Side-chain changes in a nanobody directed at an acetyltransferase

Target acetyltransferase: MTESPAPRTTTVTVTDEGDRFEARTDDGVVAGFAAYVREPGKVIFTHTEVDPAFEGKGIGSALAAGALDQVRASGERVVPLCPFIRAYIERHPDYEDLTRR

Starting nanobody, numbered sequentially rather than by an antibody scheme: QVQLVETGGGLVQPGGSLRLSCTASGFKFRFELMNWVRQAPGKGLEWLSGITGLTGTTYYADSVKGRFTISRDNAKNTLYLQMNSLQPDDTAVYFCAKSLFYSSGISDLELLDIWGQGTQVTVSS

This is the structural model for those sequences.
């Protein structure tokens, strides 16, 4: 049994639902999503929401990282039309190569 | 299977209020951008209001801002429109509709892919 770390009590799993990535808590609650349109070779992120009840718990960052990691694994590129994903990539340059071809 | 059903329309006097409901089935309502649109007799479609899925961010056409309030109850898969201070030129068939996807054109009627059958609102003395 690990003791709970004081500042982080929410773990999410990021799953691709076919038209959005969802961040789902251990309790089964969808705490956020990143909507996209998929075209050949690329994922176009159009809109991102984090449920206000989960603000300040790192959900947005986990969602962005989980989504971008999965797009990288698939060999696709990213078009970050949504401001949230765009800002995340700006702060995490390791993902910048996904926006280039 | 995929269905939107509006209720709550009817006859109301000028200055009155009415609350419309729209019950959704067959899609994951809580993630979708939902809209109200109306069509007055002999007129085209007019987008009125929209609301985002989880954050509940609301948008209004200038014609109804301050008088109409959009809301949603994701647990009941239901969209609402509270209409206050109704006037005769609010007489129309009112539709709820789901956006095909989120885009910068929140009020873009061409992006509404699932529509209800509509409910008649008549404002008359």
């Amino acid at each position: 049994m690990t003791e709970s770390p004081a500042p982080r009590t929410t773990t999410v799993t990021v799953t691709d639902e076919g038209d959005r990535f969802e961040a789902r808590t251990d309790d089964g609650v969808v705490a956020g999503f990143a909507a996209y349109v998929r075209e050949p070779g690329k994922v176009i992120f159009t809109h991102t929401e984090v449920d206000p009840a989960f603000e300040g718990k790192g959900i947005g960052s986990a969602l962005a990282a989980g989504a971008l990691d999965q797009v990288r694994a698939s060999g696709e590129r990213v078009v970050p039309l949504c401001p949230f994903i765009r800002a995340y990539i700006e702060r995490h340059p390791d993902y910048e190569d996904l926006t280039r071809r | 299977q995929v269905q939107l059903v509006e209720t709550g329309g009817g006859l109301v006097q000028p200055g009155g209020s009415l609350r419309l409901s729209c019950t959704a089935s067959g899609f994951k309502f809580r993630f979708e951008l939902m809209n109200w649109v109306r069509q007055a007799p002999g007129k085209g479609l007019e987008w009125l209001s929209g609301i985002t899925g989880l954050t509940g961010t609301t948008y209004y056409a200038d014609s109804v801002k301050g008088r109409f309030t959009i809301s949603r109850d994701n647990a009941k898969n239901t969209l609402y429109l509270q209409m206050n201070s109704l006037q005769p030129d609010d007489t129309a068939v009112y539709f709820c509709a789901k956006s095909l996807f989120y885009s910068s054109g929140i009020s873009d009627l061409e992006l509404l892919d699932i529509w209800g059958q509509g409910t008649q609102v008549t404002v008359s003395s």

All structures were predicted, and each outcome came from comparing computed interfaces, not from measurement.

1. The first change was L54F, in the binder's CDR2. L54 lay against target F33, E49 and D51, and its backbone formed a hydrogen bond to E49. The variant was predicted to bind less tightly than the starting nanobody, which remained the working design. The complex could not be modelled with confidence, so there were no new contacts to explain the loss. A rigid ring may have been harder to accommodate than leucine in this version of the loop.

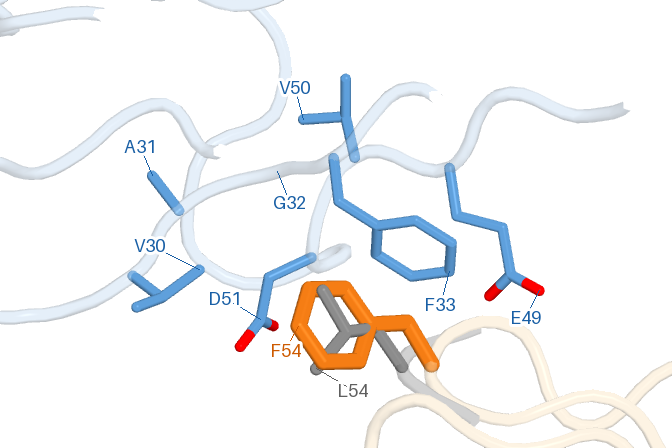
L54F, with the old side chain in gray, the new one in orange, and target residues including F33, E49 and D51 in blue. Here and below, any dashes link polar atoms that lie close in one sampled model; some don't hold up in repeat predictions, and the text doesn't count them.

2. L54V put a smaller side chain in place of the same leucine, beside target F33, E49 and D51. There was reason to expect weaker binding, and leucine was retained. Again no reliable binding arrangement emerged. Valine is shorter and branches nearer the backbone, so it may have fallen short of the surface that leucine covered.

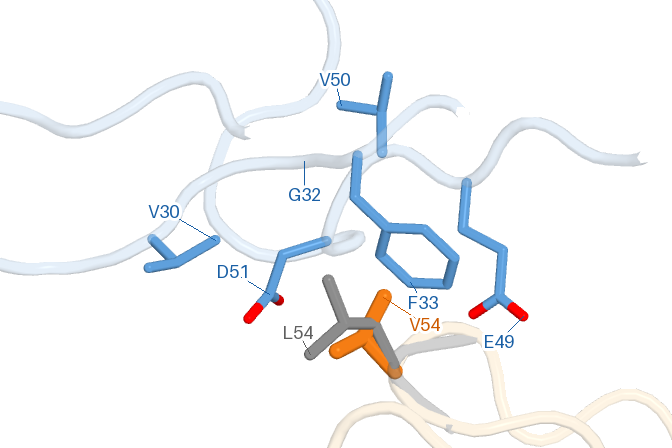
L54V near target G32, F33, E49 and D51.

3. F31W/L54A enlarged an aromatic residue in CDR1 and cut position 54 back to a methyl group. Binder F31 had rested on target R20, E22, V30 and F33, and L54 on F33, E49 and D51. Following these changes, the binder was predicted to bind much more weakly, and neither was kept. Its placement on the target was uncertain. Crowding by tryptophan and lost packing at alanine were both plausible causes, but this design could not separate them.

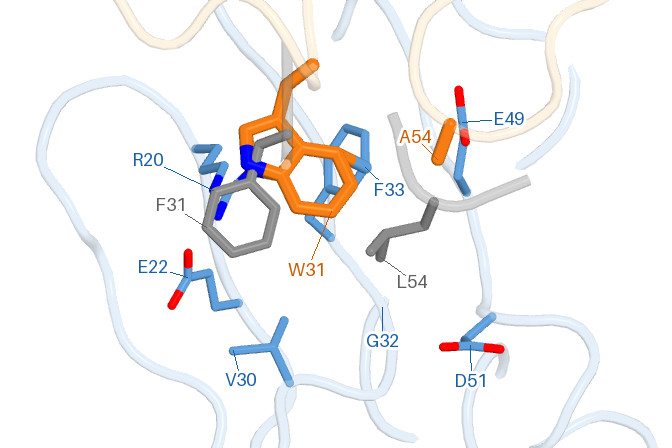
F31W/L54A with target residues including R20, E22, V30, F33 and E49.

4. T55Q/G105D altered CDR2 and CDR3. Binder T55 had leaned on target E49 and hydrogen-bonded to it through both side chain and backbone, while G105 had no consistent contact. Taken as a pair, the changes appeared to favor binding in the prediction, and both entered the working design. Q55 kept the packing and backbone bond with E49 and gained a hydrogen bond to the backbone of target V50. Nearby, binder T52 gained a hydrogen bond to E49 as G53 lost its backbone bond to that residue. D105 found no lasting partner. Glutamine's longer reach offered a likely explanation, although neither change was tested alone.

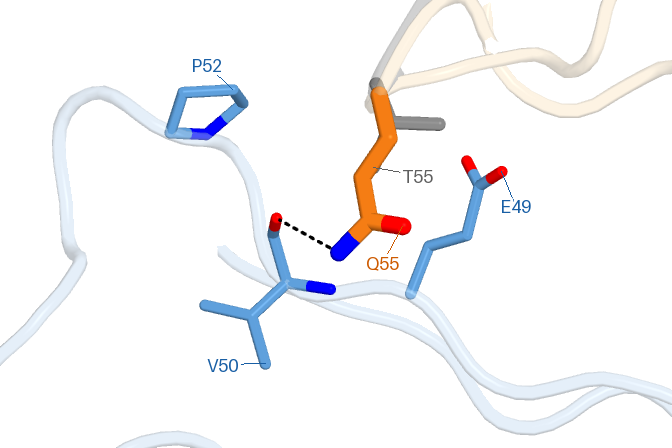
T55Q beside target E49, V50 and P52.

5. L54F was next made in the T55Q/G105D background, where the leucine touched target G32, F33, E49 and D51 and kept its backbone bond to E49. This change within the binding region had a roughly neutral influence on predicted binding and was not adopted. F54 preserved those contacts and extended to target V30 and A31, so broader contact did not by itself bring a gain. The contrast with design 1 suggested that tolerance for the ring depended on the rest of the binder.

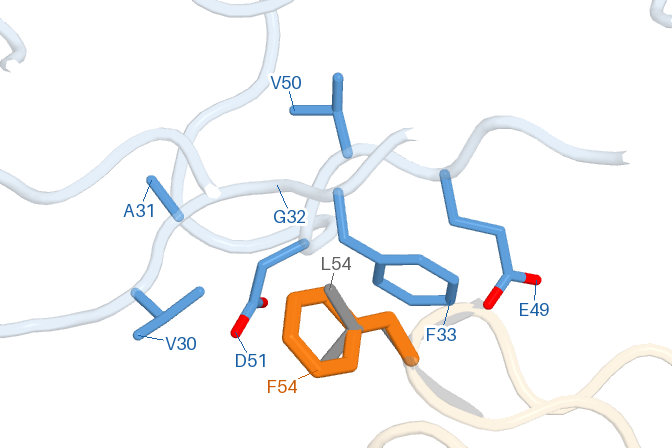
L54F alongside target V30, A31, G32, F33, E49 and D51.

6. G53Y/L54Y placed adjacent tyrosines in CDR2. Binder G53 had only grazed target E49, whereas L54 sat against G32, F33, E49 and D51. The computed effect was strongly unfavorable for binding, and the working design stayed as it was. No dependable pose was obtained. Glycine permits backbone shapes that other residues adopt poorly, so its loss may have distorted the loop, though the bulk of either tyrosine could also have been responsible.

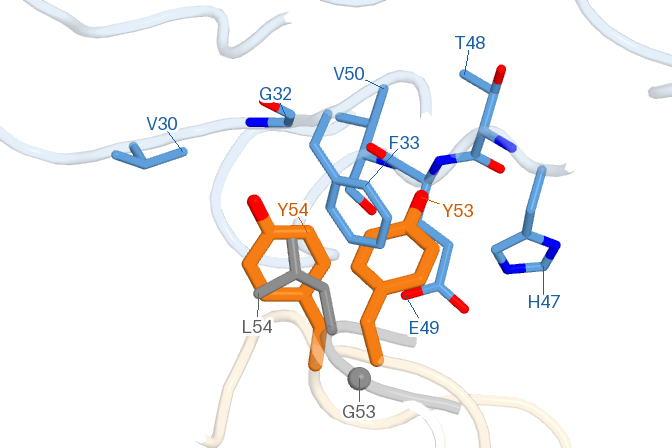
G53Y/L54Y laid onto the earlier design's pose, near target V30, F33, H47 and E49.

7. L54R/Y102N introduced a charge in CDR2 and a small amide in CDR3. Binder L54 had covered target G32, F33, E49 and D51. Y102 had packed against target F33 and H47, with a backbone hydrogen bond to T46. The complex was predicted to be far less tight than that of the working design, and the pair was discarded. The variant could not be positioned reliably. Both changes removed nonpolar surface next to F33, a possible cost that any attraction between arginine and the nearby acids did not appear to repay.

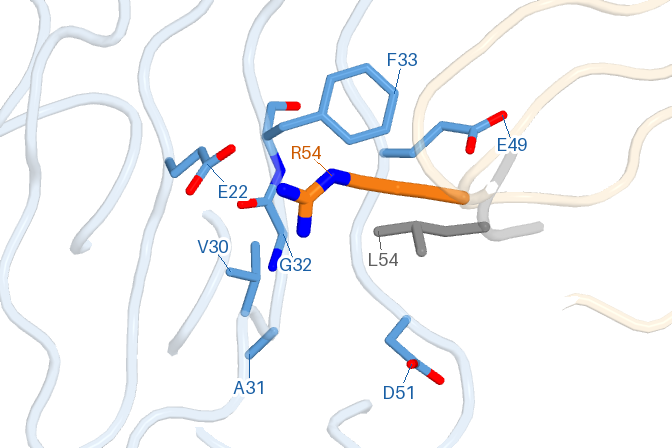
L54R laid onto the earlier design's pose, with target residues including E22, F33, E49 and D51.

8. G53E/Y102L replaced the binder glycine that brushed target E49 and the tyrosine that met F33, H47 and T46. There was reason to expect much weaker binding, so neither change was carried forward. The modelled complex was too uncertain for its contacts to be read. Glutamate may have been repelled by E49 or strained the loop, and leucine may have been a poor substitute for a broad aromatic ring.

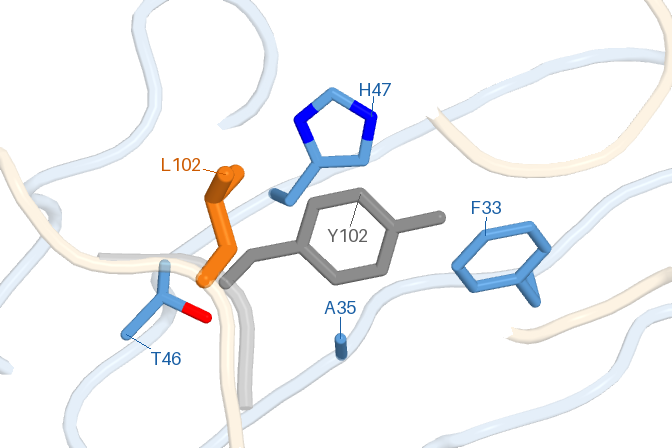
Y102L laid onto the earlier design's pose, beside target F33, A35, T46 and H47.

9. Q55L exchanged an amide for a hydrocarbon side chain. Binder Q55 had packed against target E49, bonded to it through the backbone, and hydrogen-bonded to the backbone of V50. Following Q55L, the binder was predicted to bind more weakly, and glutamine stayed. L55 retained the E49 interactions and added packing against target P52, but lost the bond to V50, which its side chain could not form. This single change suggested that the hydrogen bond was worth more here than extra nonpolar contact.

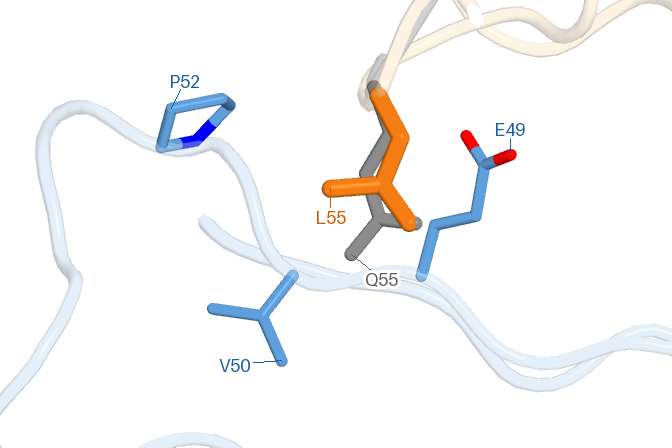
Q55L beside target E49, V50 and P52.

10. E110S removed a negative charge from a binder CDR3 position that had no persistent contact with the target. Taken on its own, it appeared to favor binding in the prediction, and it joined T55Q/G105D in the working design. S110 made no persistent contact either, so the contacts did not explain the gain. An effect on loop shape, or less long-range repulsion from an acidic target surface, was possible.

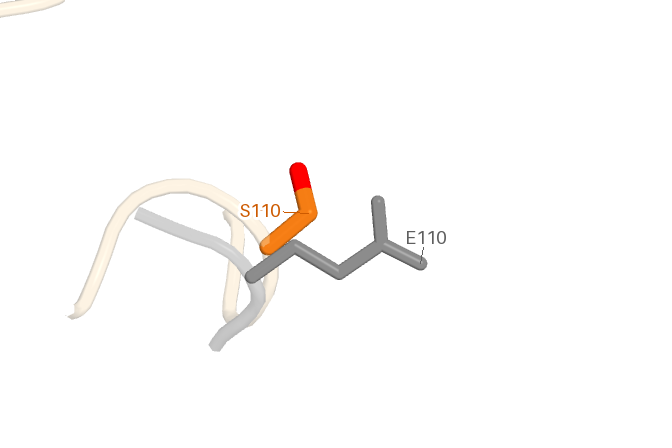
E110S, with no target residue close enough to be drawn.

11. F31H/F101W replaced two binder phenylalanines. F31 had lain across target R20, E22, V30 and F33, and F101 against V37. These changes within the binding region strongly disfavored predicted binding and were dropped. No trustworthy arrangement of the complex was found. Histidine is smaller and more polar than phenylalanine, and tryptophan is bulkier, so either could have upset the packing at its site.

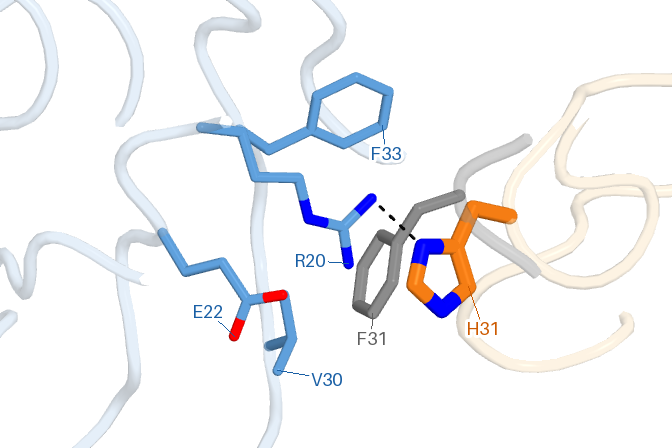
F31H among target R20, E22, V30 and F33.

12. L54F/G56K changed two CDR2 residues. Binder L54 had contacted target G32, F33, E49 and D51, while G56 had no regular partner. The computed effect was favorable for binding, and both changes were added to the working design. F54 kept leucine's contacts, including the backbone bond to E49, and also reached target V30. K56 made no stable contact, and binder K28 no longer sat close to the like-charged target R24. Wider packing, the added positive charge or a shift in the loop might have helped. Credit could not be assigned, since L54F had been neutral before E110S was present and G56K was never tried alone.

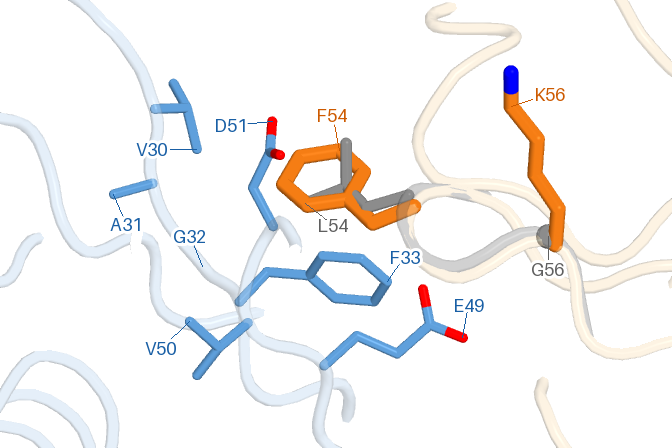
L54F/G56K with target residues including V30, G32, F33, E49 and D51.

13. Y102R put a flexible, positively charged side chain in place of the binder tyrosine that rested on target F33 and H47. The variant was predicted to bind far less tightly than the working design, and tyrosine was retained. R102 still touched H47 but not F33. Binder F101 also lost its packing against target V37, and T52 lost its hydrogen bond to E49, while G53 regained its backbone bond there. The tyrosine ring therefore seemed both to cover F33 and to help seat the surrounding loops.

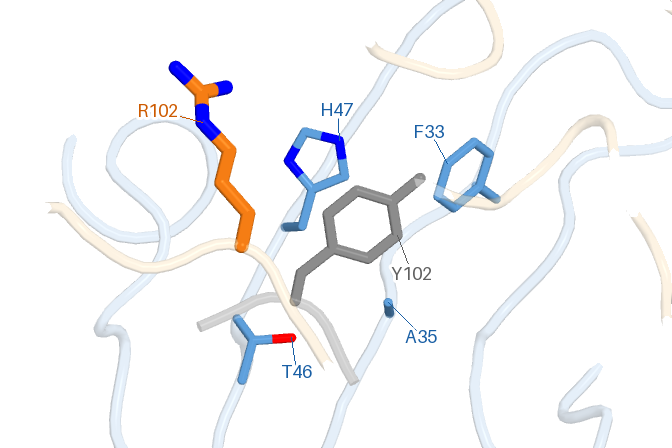
Y102R near target F33, A35, T46 and H47.

14. R30K exchanged one positive residue for another in CDR1, where binder R30 made only glancing contact with target V30. There was reason to expect binding to be neither appreciably stronger nor weaker, and arginine stayed. K30 touched V30 just as lightly. A conservative change at the edge of the interface probably left little to gain or lose.

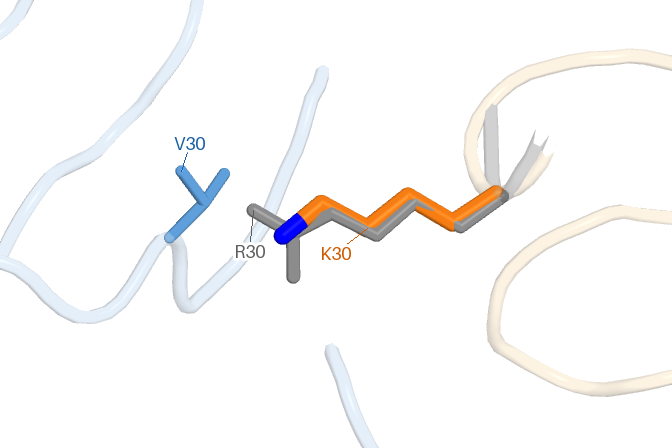
Binder change R30K beside target V30.

15. T52E/Y102V replaced the binder threonine that hydrogen-bonded to target E49 and the tyrosine lying on F33 and H47. Following these changes, the binder was predicted to bind much more weakly, and both were set aside. E52 packed against H47 and E49, bringing negative charges together where there had been a hydrogen bond. V102 reached H47 but not F33. Binder K28 again approached target R24, and G53 recovered its backbone bond to E49. Repulsion and lost aromatic packing were both likely costs, in unknown proportions.

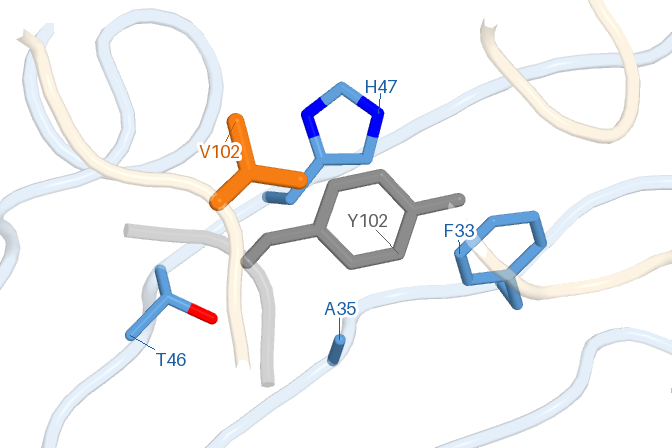
Y102V with target F33, A35, T46 and H47.

16. K28D/Y102L reversed a charge in CDR1 and put an aliphatic side chain at position 102. Binder K28 had only skimmed target R20, while Y102 packed against F33 and H47. Taken together, the changes appeared to disfavor binding strongly in the prediction, and the working design was unchanged. D28 had no consistent contact, and L102 held H47 but lost F33. Binder F101 shifted from target V37 to T46. The hydrogen bonds from binder T52 to E49 and from Q55 to V50 disappeared, although G53 regained its bond to E49. The resemblance to design 13 pointed toward loss of the tyrosine, but a contribution from K28D could not be excluded.

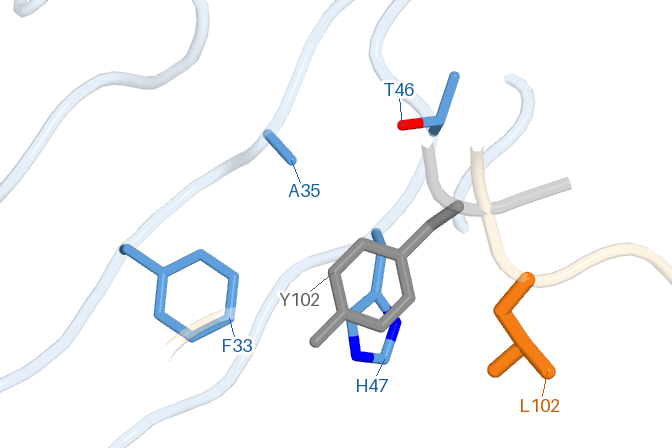
Y102L beside target F33, A35, T46 and H47.

The best design overall was design 12, which carried L54F/T55Q/G56K/G105D/E110S. It was predicted to bind far better than the starting nanobody, and its interface was modelled with moderate confidence.

Final sequence: QVQLVETGGGLVQPGGSLRLSCTASGFKFRFELMNWVRQAPGKGLEWLSGITGFQKTTYYADSVKGRFTISRDNAKNTLYLQMNSLQPDDTAVYFCAKSLFYSSDISDLSLLDIWGQGTQVTVSS

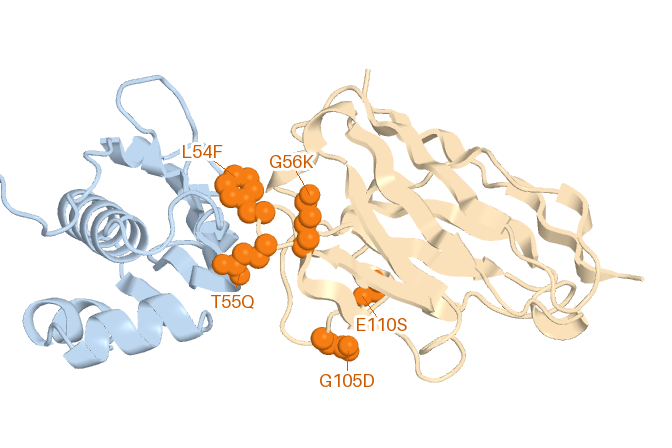
The whole final complex, with the target in pale blue, the binder in pale orange, and side chains that differ from the start as orange spheres.

The predictions favored a binder that surrounded target F33 with nonpolar and aromatic side chains at positions 31, 54 and 102. Binder F31 also covered target R20, E22 and V30, Y102 also met H47, and F101 rested on V37. Tyrosine at 102 had the clearest support, as every design lacking it fared far worse, including one with no other change. Phenylalanine was the safer choice at 31 and 101, though these were altered only in paired changes. Position 54 suited leucine or, in the later backgrounds, phenylalanine.

At target E49 and V50, the predictions favored uncharged hydrogen-bonding partners: threonine at binder position 52, glutamine at 55, and the backbone of 54 and 55, with glycine left at 53. Outside the direct contacts, they favored serine over glutamate at 110, while K56 and D105 were supported only as members of pairs. They disfavored shrinking position 54, making 55 nonpolar or removing the ring at 102. On the less certain evidence of paired changes, they also argued against crowding CDR2 with tyrosines or placing an acid at 52 or 53, next to target E49.